User: The target is an immunity 63 family protein from Lactiplantibacillus.

Target sequence: MYSERGTENTHNVTDNLFEITYWVISSITDTLAIAYMRAHISSNQTQRKVIFDQKLRLLSMVGENYKKAGEIEISEGLKTAPL

Starting minibinder: MSEESRRLLEELERILEEKPLDEAIIEVASRRIEFYRRRRRPSYVSSVESVKRQALKKVRELKALGDEDAVRQLKRLFLAFVRMLVPKEAEEAQ

A model of the two together, with the target as the first chain:
């Protein structure tokens, strides 16, 4: 029983489809961003920052909702593992 | 950008535009592997193989969900990727 989401069933269904799609897209974007970072490691930036910046650039090319979801994902990750 | 890098990029864009995404991922990887092996860059070859394997798995997952919009978005992602990363990799590999 999903009591905390029962009052927004339509939004939950839409959010679930986007969330599944987002995590698939995010997984591939991570791989591509790491490949990018390896090609550009001589920059003055840390590896994680280079990866995060590239991930957001790629997600923005997919769509603004993907960029926003990526910003949230990265922000949550930084709370537990700061740069 | 070198002529070799420009030719590679144009070929990869054509493949992605003209073929189904699963076939395009395989052929894009094949062309990139050939390019980087000739230049003795095994770390780039390994990266290409990893990207190919993960992308094909995800394409199959998206197709199983019946989410054609997600497949189109993944194609846009790959076009962005080849346009942004491949020229820089190809220049560094020369």
């Amino acid at each position: 029983m999903y009591s905390e989401r029962g009052t927004e069933n339509t939004h939950n269904v839409t959010d679930n489809l986007f969330e599944i799609t987002y995590w698939v897209i995010s997984s591939i974007t991570d791989t591509l961003a790491i490949a990018y970072m390896r090609a550009h490691i001589s920059s003055n930036q840390t590896q994680r920052k280079v990866i995060f910046d590239q991930k957001l650039r790629l997600l923005s090319m997919v769509g603004e909702n993907y960029k926003k979801a990526g910003e949230i994902e990265i922000s949550e990750g930084l709370k537990t593992a700061p740069l | 950008m070198s002529e070799e890098s420009r030719r590679l990029l144009e070929e990869l864009e054509r493949i992605l535009e003209e073929k189904p995404l699963d076939e395009a991922i395989i052929e894009v990887a094949s062309r990139r592997i050939e390019f980087y092996r000739r230049r003795r860059r095994p770390s780039y070859v390994s990266s290409v193989e990893s990207v190919k394997r993960q992308a094909l798995k995800k394409v199959r997952e998206l197709k199983a969900l019946g989410d054609e919009d997600a497949v189109r978005q993944l194609k846009r992602l790959f076009l962005a990727f080849v346009r942004m990363l491949v020229p820089k990799e190809a220049e560094e590999a020369q």

Model: All structures and binding outcomes here are computed predictions, not laboratory measurements.

User: The first candidate carries A55K, K58L and A70E. In binder helix 3, Ala55 grazes target Ile28 and Lys58 rests against Val24 and Ile28. Ala70, in helix 4, meets target Thr21. What happens?

Model: Binding is predicted to weaken, so the starting design stays. No reliable pose emerges. Long, charged side chains may fit poorly where the alanines sit, but no replacement is isolated.

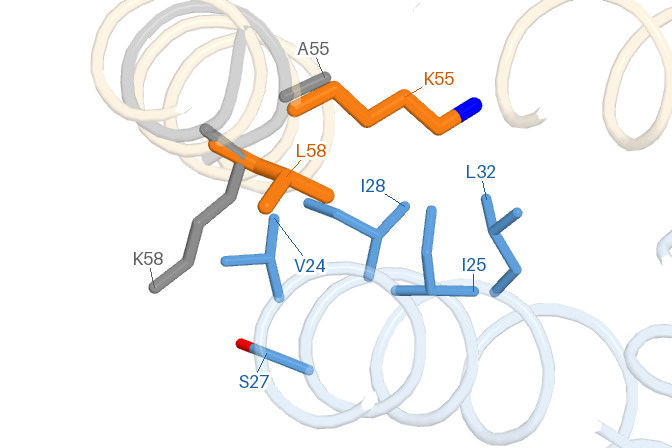
K58L and A55K near target Val24 and Ile28, with old side chains gray, new ones orange and target residues blue. Only one of the repeated predictions is pictured each time, with dashes for its possible hydrogen bonds; only those that persist from model to model count as bonds in the text.

User: What about V51A, L74I and K88R? Val51 in helix 3 touches target Thr31 and Leu32. In helix 4, Leu74 lies against target Ile25 and Ile28, and Lys88 against His40.

Model: This candidate is predicted to bind worse and is dropped. Its placement is uncertain, though shrinking Val51 or moving the branch of Leu74 could loosen hydrophobic packing.

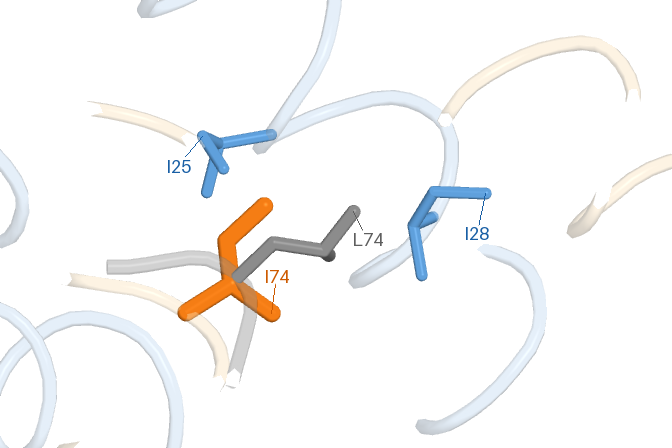
L74I beside target Ile25 and Ile28.

User: Next come Q54E, A55V, L77F and F78N. Binder Gln54 hydrogen-bonds to target Thr31, while Ala55 and Phe78 brush Ile28. Leu77, in helix 4, sits among target Ile28, Leu32, Leu58 and Val62.

Model: The set is predicted to weaken binding, leaving the start in place. Without a dependable pose, I can only suggest that a ring crowds position 77 or that asparagine is too polar for position 78.

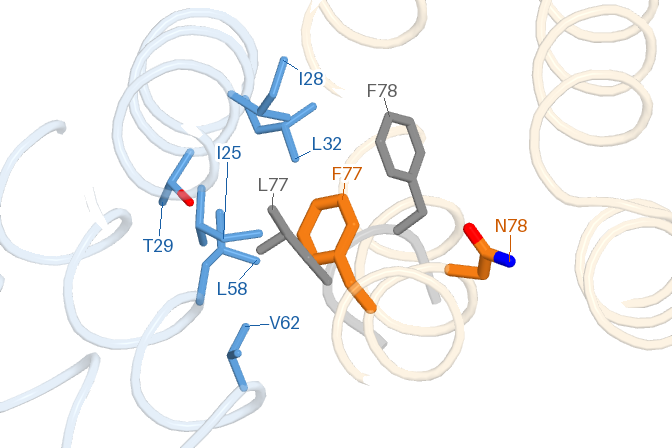
L77F and F78N with target Ile28, Leu32, Leu58 and Val62.

User: And F81E alone? Phe81, in helix 4, leans on target Leu32.

Model: It is predicted to strengthen binding greatly and becomes the best design so far. Glu81 touches target Leu32 and Leu58. Binder Tyr44 gains target Ala39 and Gln73 gains Thr21 and Ile25, while binder Leu85 loses Ala35. The contacts don't explain why a charged residue suits these leucines; perhaps removing the ring lets the helices settle differently.

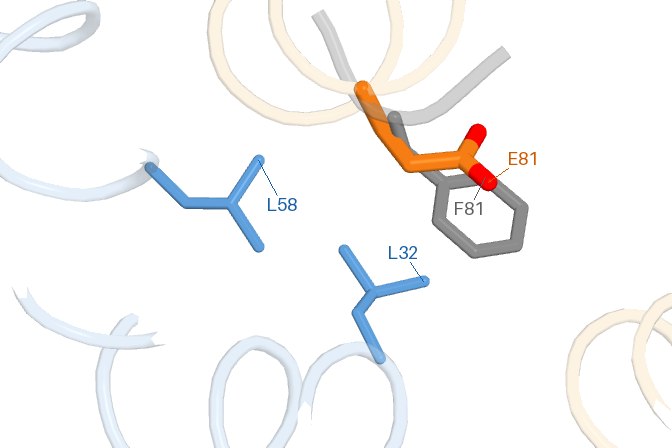
F81E beside target Leu32 and Leu58.

User: On that design, how do S50L, Q73G and L77G fare? Ser50, in helix 3, has no stable partner. Gln73 touches target Thr21, Ile25 and Tyr66, and Leu77 touches Ile28, Thr29, Leu32 and Val62.

Model: Predicted binding is much worse, with no trustworthy pose, so they are discarded. The glycines probably remove packing surface and destabilize helix 4.

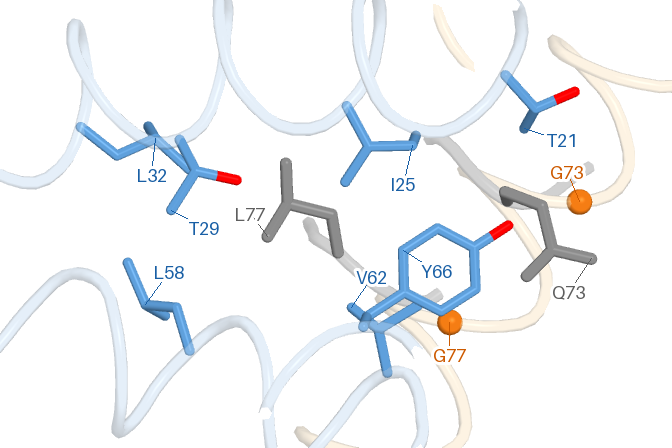
L77G and Q73G with target Ile25, Leu32, Val62 and Tyr66.

User: Suppose those helix 4 residues change through Q73L and L77I, along with S43K at a helix 3 position that has no lasting contact.

Model: That is also predicted to weaken binding sharply and isn't kept. Leu73 retains target Thr21 and Ile25 but loses Tyr66. Ile77 touches Ile25 and Val62, giving up Ile28, Thr29 and Leu32. Lys43 skims target Arg38, and binder Phe78 picks up Leu32. The altered packing at 77 is a plausible cause.

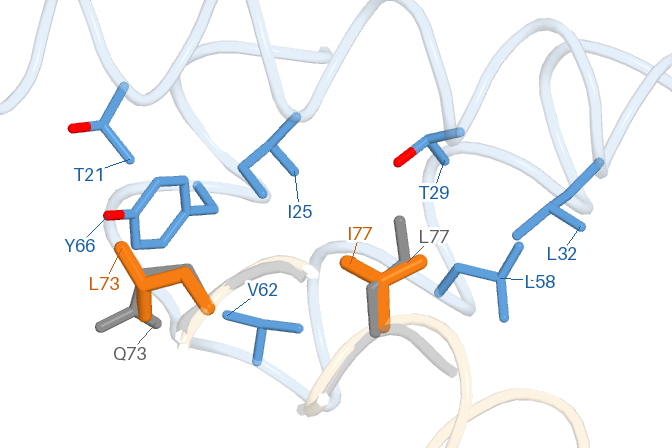
L77I and Q73L with target Thr21, Ile25, Leu32 and Val62.

User: What of V51Y, E81L and R83Y? Val51 touches target Leu32, Glu81 touches Leu32 and Leu58, and Arg83 in helix 4 just reaches Met61.

Model: The candidate is predicted to bind far worse and is set aside. The binder can't be placed reliably. Tyrosine may crowd position 51, or losing Glu81 may undo its benefit.

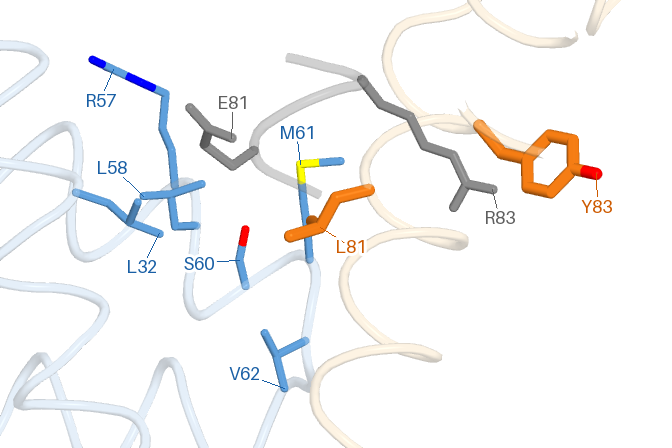
E81L and R83Y near target Leu32, Leu58 and Met61.

User: What does L77I do by itself, given that Leu77 meets target Ile28, Thr29, Leu32 and Val62?

Model: It is predicted to weaken binding greatly, so leucine stays. Ile77 keeps Val62 but trades the others for target Ile25, Leu58 and Leu59. Binder Asp67 gains a hydrogen bond to target Thr21, while Lys88 loses one to Tyr36. The side chains are equal in size, so shape probably matters: isoleucine branches closer to the backbone.

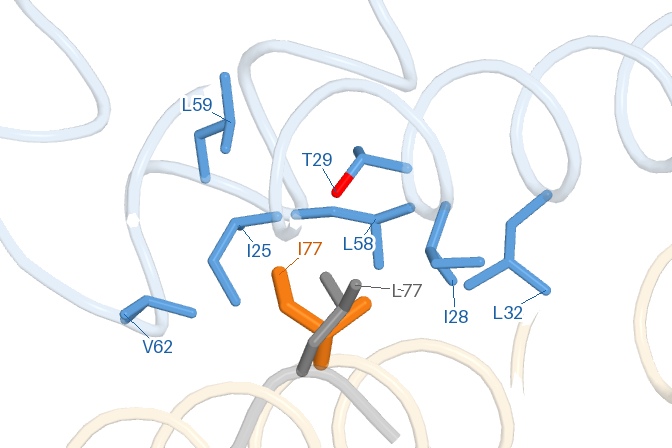
L77I among target Ile25, Ile28, Leu32, Leu58 and Val62.

User: And E81V alone, replacing the glutamate beside target Leu32 and Leu58?

Model: Much worse binding is predicted, and Glu81 stays. The binder takes a different pose, with Val81 against target Ile25 and Val62. Since phenylalanine also trails glutamate, a hydrophobic residue here may favor a poorer arrangement.

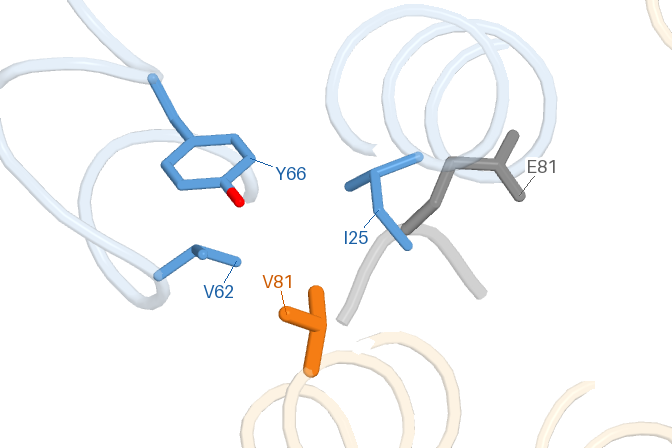
E81V with target Ile25, Val62 and Tyr66.

User: Consider Q73L, L74M, E81P and E92M, all in helix 4. Gln73 meets target Thr21, Ile25 and Tyr66; Leu74 meets Ile25 and Ile28; Glu81 meets Leu32 and Leu58; and Glu92 grazes His40.

Model: Together they are predicted to weaken binding severely and are dropped. No clear pose forms. Proline is a likely culprit, since it disrupts a helix's backbone hydrogen bonds.

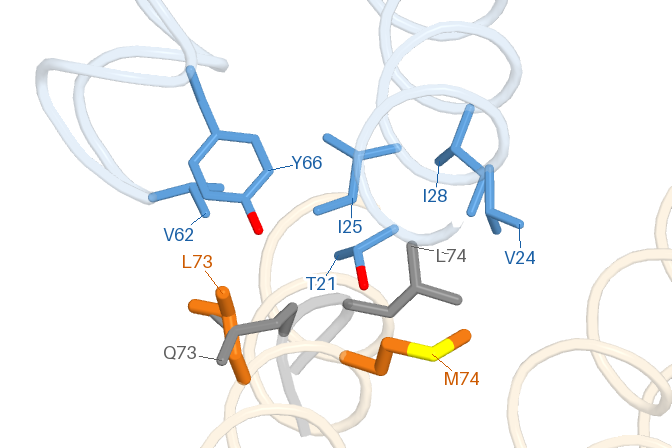
Q73L and L74M near target Thr21, Ile25, Ile28 and Tyr66.

User: How about S43K, Y44F and S50L in helix 3? Neither serine has a steady partner, and Tyr44 rests on target Ala39 and His40.

Model: This candidate is predicted to bind better and is now the best design so far. Phe44 keeps both partners, Leu50 reaches target Ala35, and Lys43 lightly touches Arg38 and Ala39. Binder Lys88 loses its hydrogen bond to target Tyr36. Added nonpolar contact may explain the gain, though no single replacement can take credit.

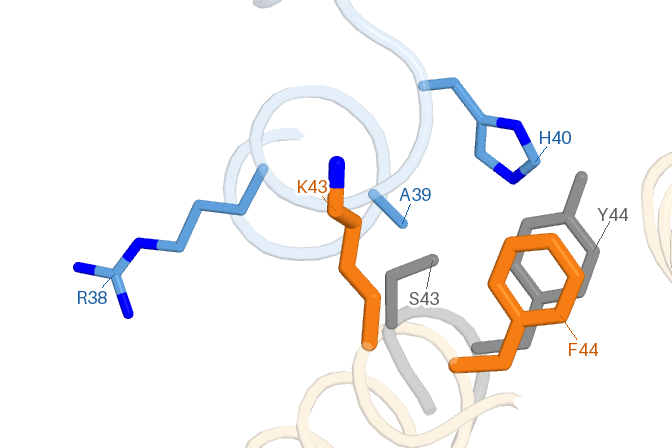
Y44F and S43K beside target Arg38, Ala39 and His40.

User: From there, what about S47D, L74V and E81G? Ser47, in helix 3, hydrogen-bonds to the backbone of target Ala35. Leu74 touches target Ile25 and Ile28, and Glu81 touches Leu32 and Leu58.

Model: Binding is predicted to be far weaker, so none is kept. The pose shifts: Asp47 has no stable partner, Val74 moves to target Leu17, and Gly81 only brushes Ile25 and Val62. Binder Phe44 and Leu50 lose their contacts too. Several anchors seem to go at once.

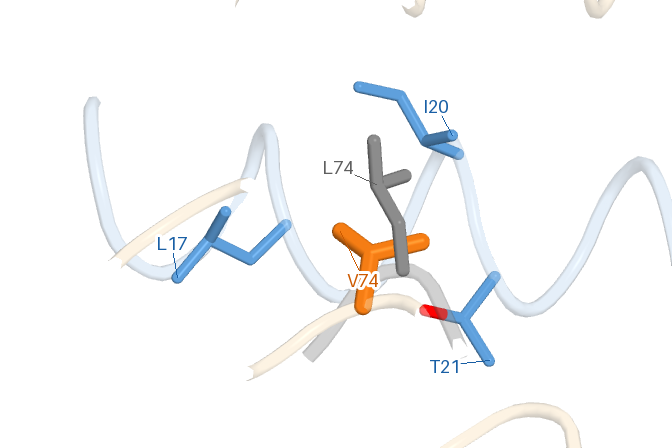
L74V with target Leu17, Ile20 and Thr21.

User: Next are L16A, K43E and F78I. Leu16, in helix 1, makes no steady target contact. Lys43 skims target Arg38 and Ala39, and Phe78 lies against Ile28.

Model: The candidate is predicted to bind much worse and is rejected, with its pose unresolved. Losing the ring at 78 could leave a gap, and trimming Leu16 might loosen the binder's own fold.

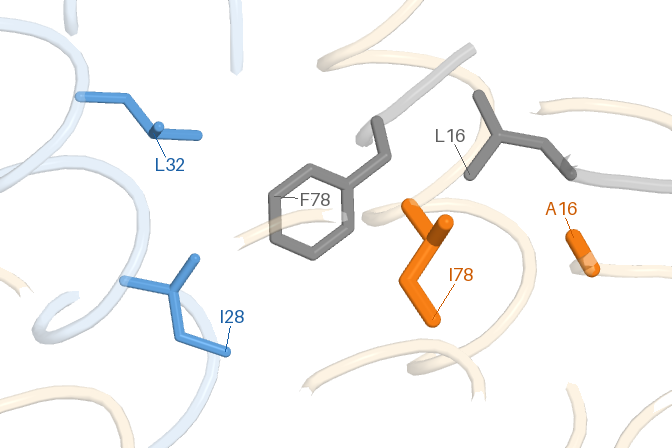
F78I and L16A, with target Ile28 and Leu32.

User: And K43L, S47V, L77G and K88L? Lys43 grazes target Arg38 and Ala39, Ser47 bonds to the Ala35 backbone, Leu77 touches Ile28, Thr29, Leu32, Leu58 and Val62, and Lys88 meets His40.

Model: These are predicted to weaken binding heavily and go no further. No credible pose results. Valine lacks serine's hydroxyl, and glycine presumably leaves the hydrophobic site at 77 empty.

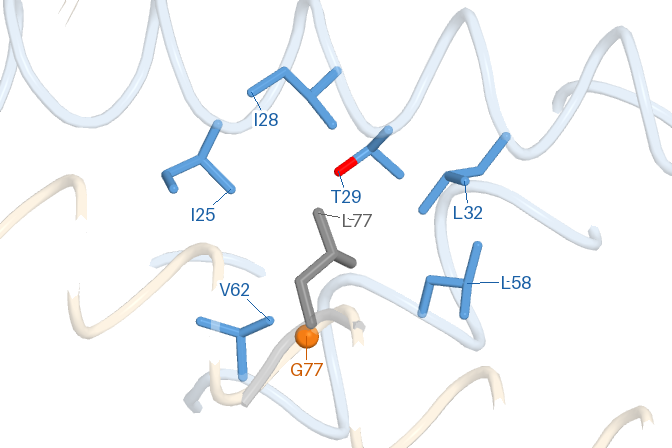
L77G among target Ile28, Leu32, Leu58 and Val62.

User: What if arginines go in, through F44R, K58R and E81R? Phe44 touches target Ala39 and His40, Lys58 hydrogen-bonds to Ser27 and touches Ile28, and Glu81 contacts Leu32 and Leu58.

Model: The prediction is far worse binding, so the best design so far stands. Placement is uncertain, but these bulky, positive groups may be hard to accommodate, especially where the charge reverses at 81.

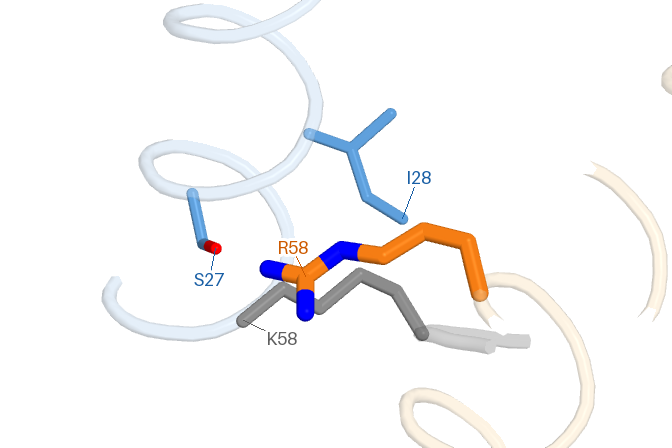
K58R beside target Ser27 and Ile28.

User: How do L50F, V51M, Q73V and L85I fare? Leu50 touches target Ala35, Val51 touches Leu32, Gln73 touches Ile25, Val62 and Tyr66, and Leu85 in helix 4 touches Tyr36.

Model: They are predicted to strengthen binding, making this the best design so far. Phe50 spans target Ile34, Ala35 and Arg38. Met51 and Ile85 keep their positions' partners, and Val73 retains Ile25 and Tyr66. Binder Lys58 adds hydrogen bonds to target Thr31 and the Ser27 backbone, and Met84 gains Met61. Broader packing and the new bonds may both contribute, but the replacements aren't tested separately.

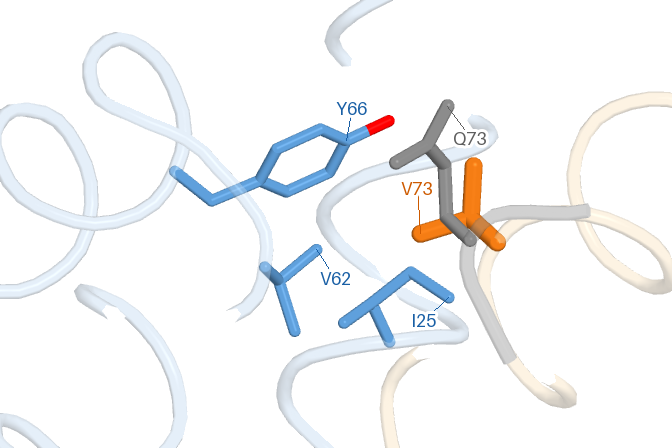
Q73V near target Ile25, Val62 and Tyr66.

User: Building on that, what about L77S, I85Q and K88T? Leu77 contacts target Ile28, Thr29, Leu32 and Val62, Ile85 contacts Tyr36, and Lys88 contacts His40.

Model: This candidate is predicted to bind far worse and is dropped. It has no convincing pose, possibly because polar side chains replace hydrophobic packing at 77 and 85.

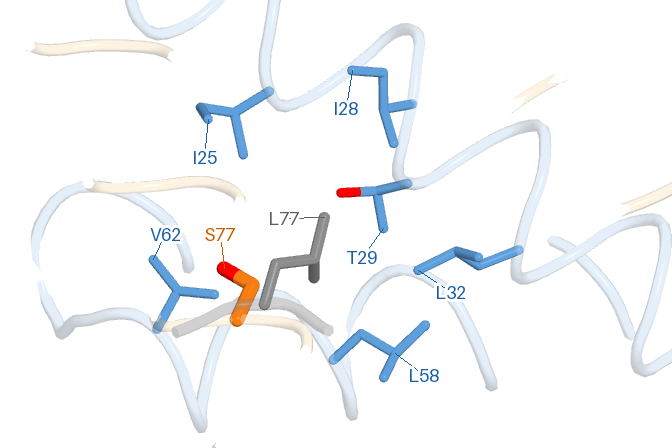
L77S among target Ile28, Leu32, Leu58 and Val62.

User: And K43E, M51Y, R76M and E81V? Lys43 meets target Ala39, Met51 meets Leu32, Arg76 in helix 4 hydrogen-bonds to the Val62 backbone, and Glu81 meets Leu32 and Leu58.

Model: The set is predicted to weaken binding greatly and isn't adopted. The pose is unclear. E81V may be enough, given its earlier result alone, and methionine cannot donate arginine's hydrogen bond.

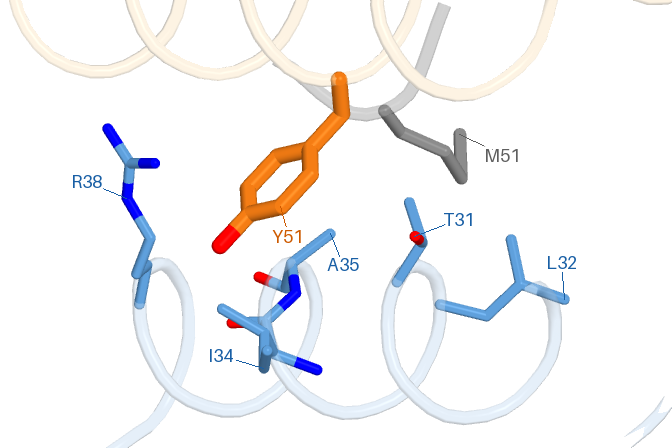
M51Y near target Thr31, Leu32 and Ala35.

User: What does F50Y do? Phe50 lies across target Ile34, Ala35 and Arg38.

Model: Predicted binding is essentially unchanged, so phenylalanine stays. Tyr50 touches the same residues, suggesting that the ring does the packing and the hydroxyl adds little.

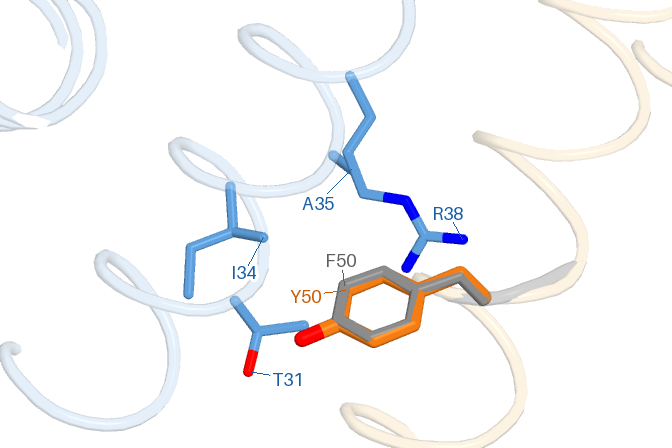
F50Y beside target Ile34, Ala35 and Arg38.

User: Which design is best overall?

Model: The one carrying S43K, Y44F, S50F, V51M, Q73V, F81E and L85I. It is predicted to bind far better than the start, with a confidently modelled interface.

Its sequence: MSEESRRLLEELERILEEKPLDEAIIEVASRRIEFYRRRRRPKFVSSVEFMKRQALKKVRELKALGDEDAVRVLKRLFLAEVRMIVPKEAEEAQ

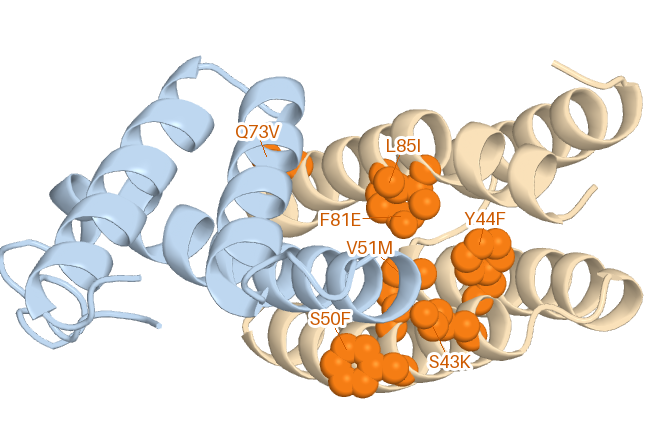
The whole final complex, with the target pale blue, the binder pale orange and side chains that differ from the start as orange spheres.

User: What does this target want from a binder?

Model: The predictions favor binder helices 3 and 4 covering a largely hydrophobic, helical surface. Single replacements give the clearest lessons: leucine at 77, against target Ile28, Thr29, Leu32 and Val62, and glutamate at 81, beside Leu32 and Leu58. Phenylalanine and tyrosine serve about equally at 50.

Other preferences are less certain, resting on grouped replacements and modelled contacts. Nonpolar binder residues Met51, Val73, Leu74 and Phe78 cover target Ile25, Ile28 and Leu32, while Phe44, Met84 and Ile85 extend the packing to Ala39, Met61 and Tyr36. Hydrogen bonds run from binder Ser47 to the target's Ala35 backbone, Lys58 to Ser27 and Thr31, Arg76 to the Val62 backbone, and Glu89 to His40.

The predictions disfavor isoleucine at 77 and phenylalanine or valine at 81. Less directly, they argue against glycine or proline in helix 4, small polar residues at 77, tyrosine at 51 and removing those hydrogen-bonding side chains.